The target is a GYD domain-containing protein from Pseudomonadota, and the sequence used may be a single domain of a longer chain.

Target sequence: MPLYLHQWRYKDEQIRQMLENEESSDRADVVRTAIEAFGGTLHGFYYAFGDCDGVAISEFPDETTALSCVMLIYGQGRIQTVRTSTLFTQQATLAAMRQAQDVLHPPQAGSHPSP

The starting design is a 94-residue minibinder: SSIDLFLRAAKIFASRIFKNSNPDDKLELMEIAEMALKIVKFLATDPEQQELIDEAMGILSDLISKADGGEEVSEEELQELKEVAEEMVERDQN

Predicted complex (target, then binder):
């Protein structure tokens, strides 16, 4: 299933509210609940407080579902900006490199082609 | 389907809103759930399903209004929302 990296910045008001209501807050649970509701999995949730405020890694059944989840969360008006990028595993990347090499240098007849 | 996915979402949100102890997190979960139900209502064509969606949205609207007013979220209304969401899922699968 596709993996995504999400990087966001909160609106200033949202940060203020989080400071005022920090007791028992579990923002990872809110994000996980939304992702799970869309058939996805939350693999990581971290605060960064640099170029962005938060970072999450998600897994969804497809890109349309992932985008729908992002749009609903963003539409709450708590987030100033969000960037979502597709992630590739090392294994998938190596497989793609091999396919590219096969296009550039096609196997000869009688070779052992990729399975 | 898209409708089936959003209906399951409503059930999950109702269960998680009840167990969440942070009022701002609860409010955010309720607002996300309300937006998801609006999408489901737009897509739904079955009159009985539309009736259940309207019931769930009414419960959510009341819960959000109370939370914005500083009231505790009603456990009874959350249970009602969960039951309506479960019925929506069952009906959609039949």
């Amino acid at each position: 299933m596709p993996l995504y990296l999400h990087q966001w910045r909160y609106k200033d008001e949202q940060i203020r509210q989080m400071l005022e209501n920090e007791e028992s807050s579990d923002r990872a649970d809110v994000v996980r609940t939304a992702i799970e509701a869309f058939g996805g999995t939350l693999h990581g949730f971290y605060y960064a407080f640099g170029d962005c405020d938060g970072v999450a890694i998600s897994e969804f059944p497809d890109e349309t579902t992932a985008l729908s989840c992002v749009m609903l969360i963003y539409g709450q008006g708590r987030i100033q900006t969000v960037r979502t990028s597709t992630l590739f595993t090392q294994q998938a990347t190596l497989a793609a490199m091999r396919q590219a090499q096969d296009v550039l240098h096609p196997p000869q007849a009688g070779s052992h082609p990729s399975p | 389907s898209s409708i089936d996915l959003f209906l399951r979402a409503a059930k999950i949100f109702a269960s998680r809103i009840f167990k969440n102890s942070n009022p701002d997190d609860k409010l955010e979960l309720m607002e996300i759930a309300e937006m998801a139900l609006k999408i489901v209502k737009f897509l739904a064509t079955d009159p009985e399903q539309q009736e259940l969606i309207d019931e769930a949205m009414g419960i959510l609207s009341d819960l959000i209004s109370k939370a914005d007013g500083g009231e505790e979220v009603s456990e009874e209304e959350l249970q009602e929302l969960k039951e309506v969401a479960e019925e929506m899922v069952e009906r959609d699968q039949n």

The site on the target is mostly helical, with a largely nonpolar stretch (V30, T33, A34, A37, F38, L72), a polar loop (E23 to D26) and nearby charges (R27, D29, E36, R78). The binder meets it with helices 1 and 2 and the loop between them. All structures and outcomes here are computational predictions, and none has been measured. Below, residues belong to the binder unless marked as the target's.

## Position 32

What does I32E do to the starting design? It is predicted to be deleterious. In helix 2, I32 packs against target Q76 and shares a backbone hydrogen bond with it. The variant yields no reliable pose, so its contacts are unknown, though a charge may be costly at this packing position.

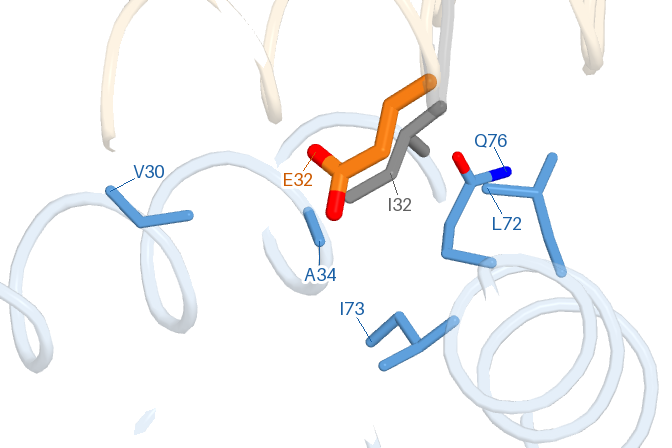
I32E near target V30, L72 and Q76, with the old side chain gray, the new one orange and target residues blue. Dashes in these pictures mark polar contacts in a single prediction; the description keeps to bonds found in a majority of the models.

## Position 29

How does L29I, also in helix 2, compare? The predicted effect is neutral, so the starting design remains the running best. Both isomers rest on target V30 and T33, suggesting that their shared size and nonpolar character matter more than where they branch.

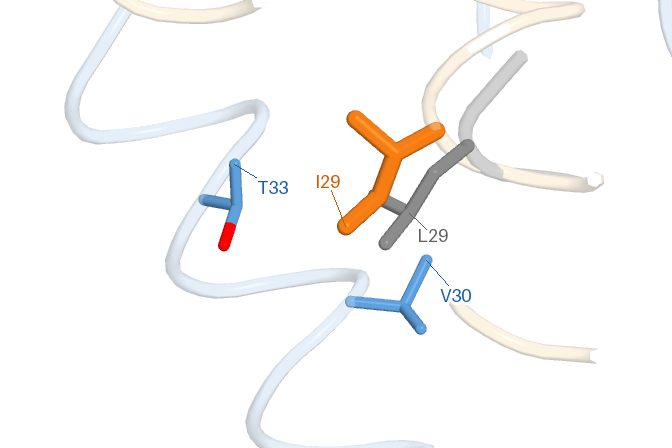
L29I beside target V30 and T33.

## Positions 12, 25 and 28

What follows from I12R/D25T/E28D? This variant comes out ahead in the prediction and becomes the running best. In helix 1, R12 keeps the contact with target A37 and forms a salt bridge to target E36, which R16 gives up. In helix 2, T25 loses the bridge to target R27 but still hydrogen-bonds to the target D26 backbone. The shorter D28 keeps its own bridge to target R27 and adds hydrogen bonds to target S25 and Q76. No substitution can be credited alone.

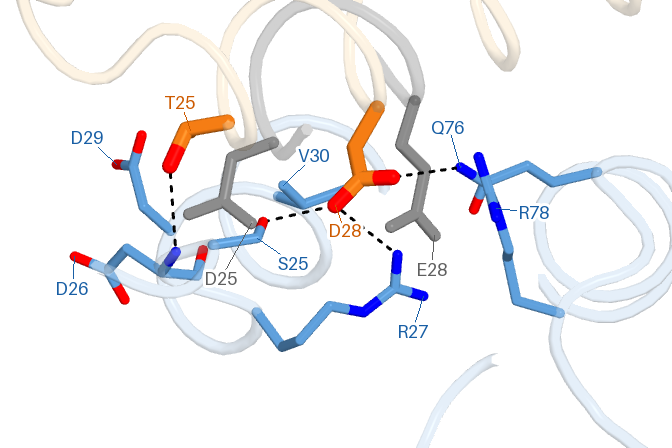
E28D and D25T among target S25, D26, R27, Q76 and R78.

## Position 13

Does F13L in helix 1 change the picture? It is predicted to stabilize the complex and is carried forward. Phenylalanine touches target T33, A34 and L72, whereas leucine sits on target T33 and A37. Meanwhile L5, F6 and A9 gain packing on target T65, S68 and A37, respectively. The smaller side chain may let the whole helix settle more snugly.

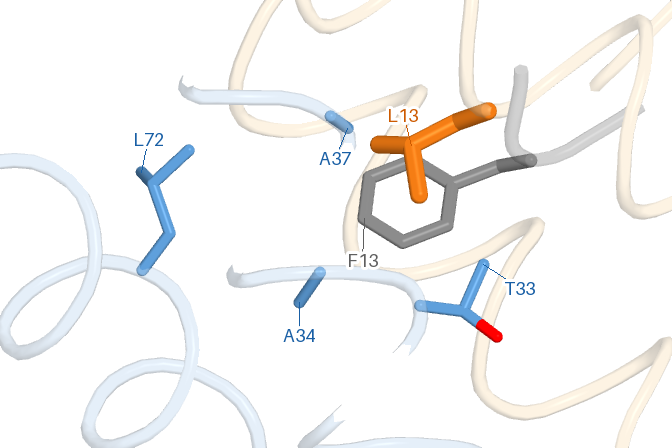
F13L with target T33, A34, A37 and L72.

## Position 9

What happens with A9Y? The variant scores far below the running best in the prediction. Tyrosine contacts target A37 and F38 just as alanine does, but its helix 1 neighbors L5 and F6 both lose target F38. The bulky ring probably props the helix away from the surface.

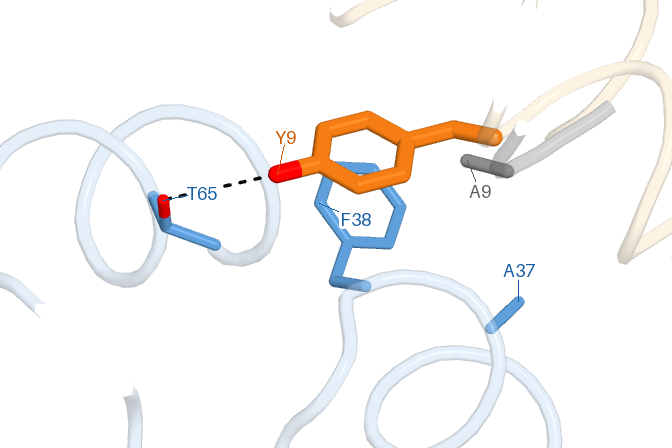
A9Y next to target A37, F38 and T65.

## Position 5

And L5I, near the start of helix 1? It is predicted to be neutral and is not kept. Isoleucine holds on to target F38 but lets go of target T65, while L13 loses target T33. These small packing changes appear to be tolerated.

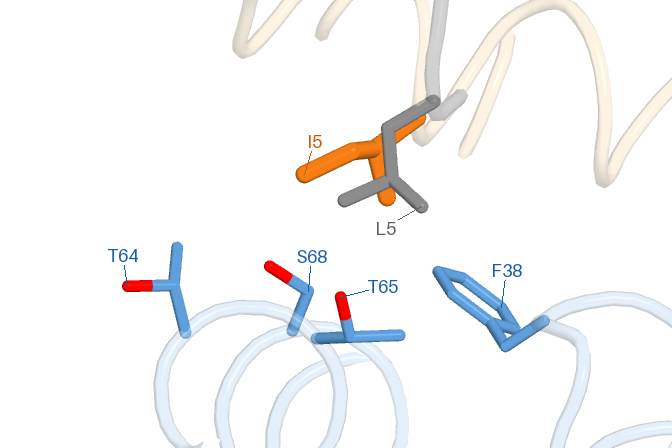
L5I near target F38, T65 and S68.

## Position 6

How does F6V fare? It is predicted to destabilize the complex. From helix 1, the phenylalanine ring spans target F38, S68 and L72, while valine makes no lasting contact with the target. It seems too short to cover this patch.

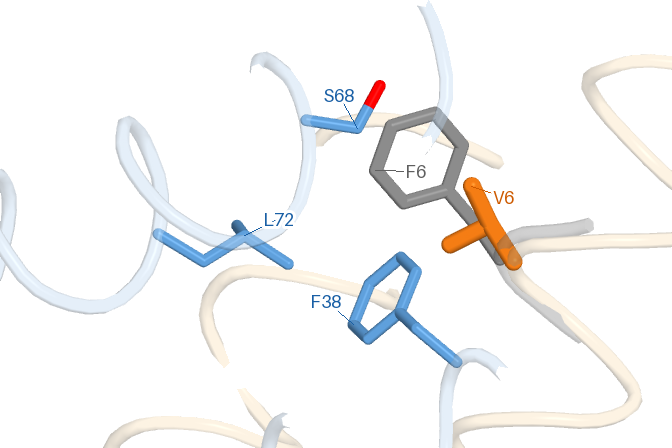
F6V facing target F38, S68 and L72.

## Position 22

What is the effect of N22L in the connecting loop? The predicted effect is strongly negative. Asparagine only grazes target E23 to D26, and leucine actually packs more against target E23, S24 and S25. However, N20 loses its hydrogen bond to target D29. The contacts do not readily explain so large a drop, though asparagine may support a loop shape that leucine disfavors.

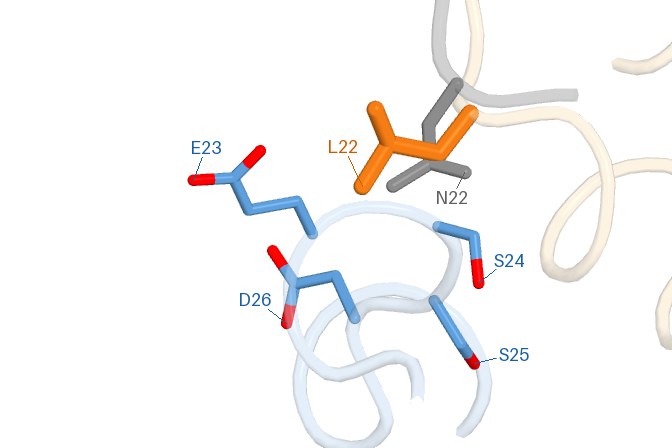
N22L alongside target E23, S24, S25 and D26.

## Positions 6, 31 and 36

Where does F6Q/E31N/A36G land? It comes out behind in the prediction. Q6 keeps target F38 but loses target S68 and L72. In helix 2, the uncharged N31 gives up the salt bridge to target R78, and G36, like alanine, only brushes target L72. Glycine also tends to weaken helices. Any of these could contribute, and the lost packing at position 6 echoes F6V.

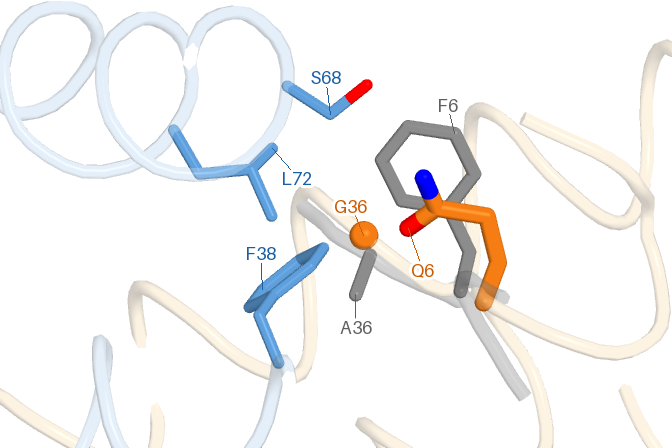
F6Q and A36G with target F38, S68 and L72.

## Positions 13, 31 and 36

What about L13V/E31D/A36Q? The combination is predicted to be strongly deleterious. V13 hardly reaches target T33 and A37, and D31 keeps its charge but no longer bridges to target R78. Q36 does gain packing on target L72. Shortening the side chains at 13 and 31 plausibly hurts, but the effects cannot be separated.

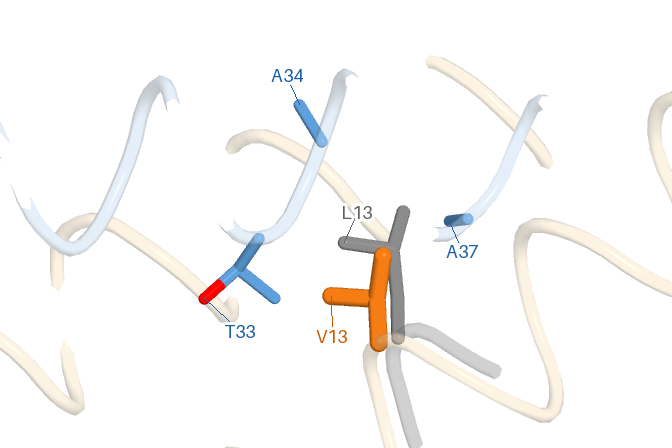
L13V near target T33, A34 and A37.

## Position 29 again

How does L29A compare with the running best? It falls far behind in the prediction. Alanine loses the packing on target V30 and T33, and across in helix 1, A9 and L13 lose contacts too. Since isoleucine was tolerated here, the position appears to need nonpolar bulk.

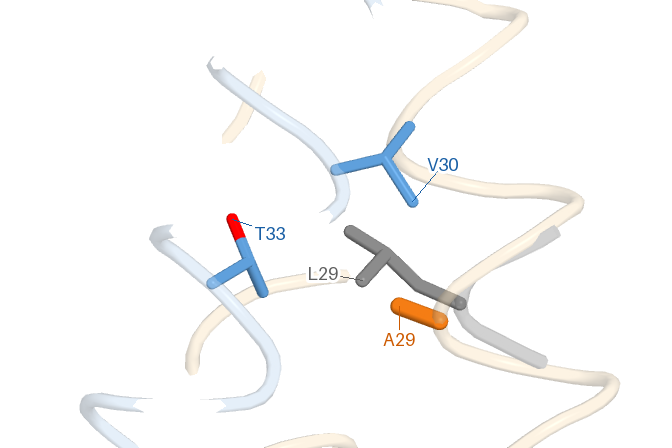
L29A beside target V30 and T33.

## Positions 28, 29 and 36

What does D28R/L29P/A36V bring? It is predicted to destabilize the complex severely. R28 pairs with target D29, abandoning aspartate's hydrogen bonds to target S25 and Q76 and its salt bridges, which in the running best reach both target R27 and R78. P29 scarcely meets target T33, while V36 packs on target L72. Charge reversal and a proline within helix 2 are both plausible causes, but neither is isolated.

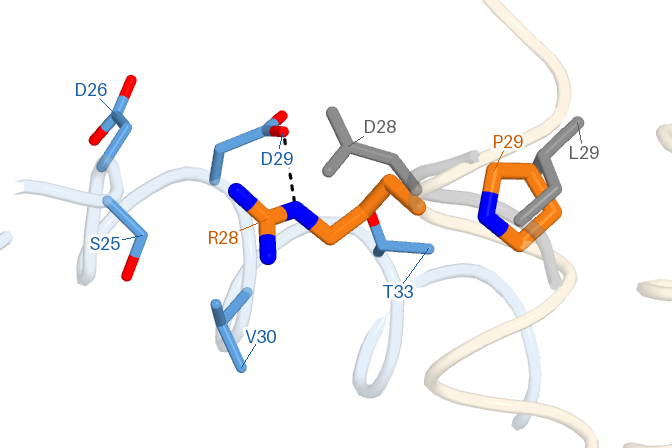
D28R and L29P near target S25, D29, V30 and T33, with the old binder laid onto the new pose.

## Position 35

Does M35R in helix 2 make a difference? It is predicted to be neutral, so methionine stays. Arginine gives up target L72, still lies against target G75 and Q76, and hydrogen-bonds to the target G75 backbone. The polar gain may offset the lost packing.

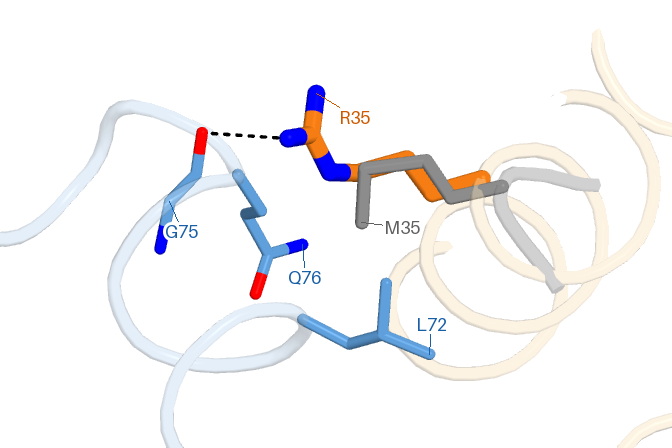
M35R with target L72, G75 and Q76.

## Position 24

How does D24A, at the start of helix 2, turn out? It is predicted to be beneficial and joins the running best. Alanine stays against target S24 and S25 but loses the contact with target E23 and the hydrogen bond to the target S24 backbone. Elsewhere, D28 and E31 gain contacts with target Q76. Removing a negative charge beside target E23 may be worth more than the lost bond.

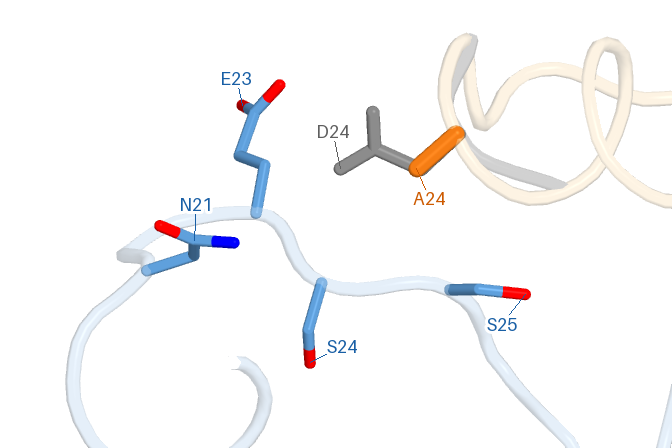
D24A near target E23, S24 and S25.

## Positions 13, 22 and 31

What comes of L13F/N22L/E31H? The prediction scores it far below the running best. F13 shifts off target T33 toward target A34 and F38, L22 loses a hydrogen bond to the target S24 backbone, and H31 disengages from target Q76 and R78. Phenylalanine at 13 and leucine at 22 each did worse in earlier single comparisons, so E31H cannot be judged from this result.

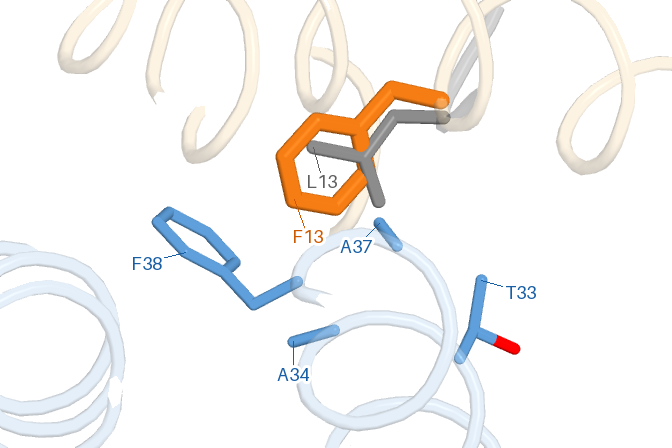
L13F with target T33, A34, A37 and F38.

## Position 20

What does N20K do in the loop? The predicted effect is positive, and the substitution is kept. Asparagine hydrogen-bonds to target D29. Lysine forms a salt bridge there instead, packs along target D29 and T33, and hydrogen-bonds to target T33. Its length and positive charge seem well matched to this acidic spot.

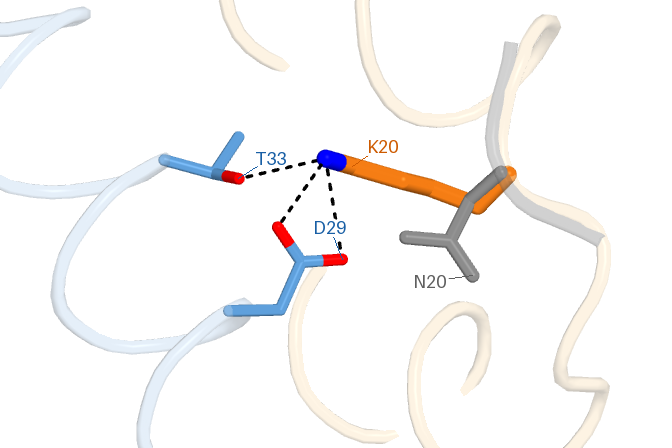
N20K beside target D29 and T33.

## What this target wants

The overall best design carries I12R/F13L/N20K/D24A/D25T/E28D. It scores far above the start in the prediction, and its interface is modelled with confidence.

Final sequence: SSIDLFLRAAKRLASRIFKKSNPATKLDLMEIAEMALKIVKFLATDPEQQELIDEAMGILSDLISKADGGEEVSEEELQELKEVAEEMVERDQN

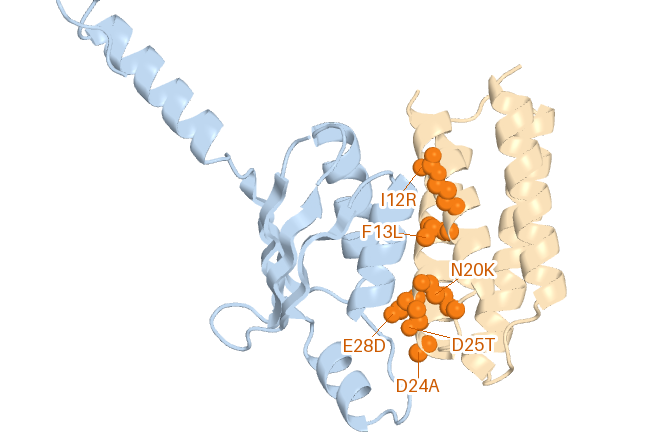
The final complex, with the target pale blue, the binder pale orange and side chains that differ from the start as orange spheres.

The predictions favor nonpolar side chains of well-matched size. Helix 1 does best with a large ring at 6 against target F38, S68 and L72, a small residue at 9, and leucine at 13 over target T33 and A37. Leucine and isoleucine serve about equally at 5, and also at 29, which covers target V30 and T33. Isoleucine at 32 packs on target L72 and Q76, while 35 accepts methionine or arginine.

Around this core, the predictions favor complementary charge, with lysine at 20 for target D29 and uncharged alanine at 24 near the acidic target loop. The best design also pairs R16 with target E36, D28 with target R27 and R78, and E31 with target R78. These pairings, like R12 and T25, are never tested singly.

The predictions argue against bulk at 9, short side chains at 6 or 29, a return to phenylalanine at 13, leucine at 22 and glutamate at 32. On the weaker evidence of combined substitutions, they also disfavor valine at 13, proline at 29 and giving up the acidic contacts at 28 and 31.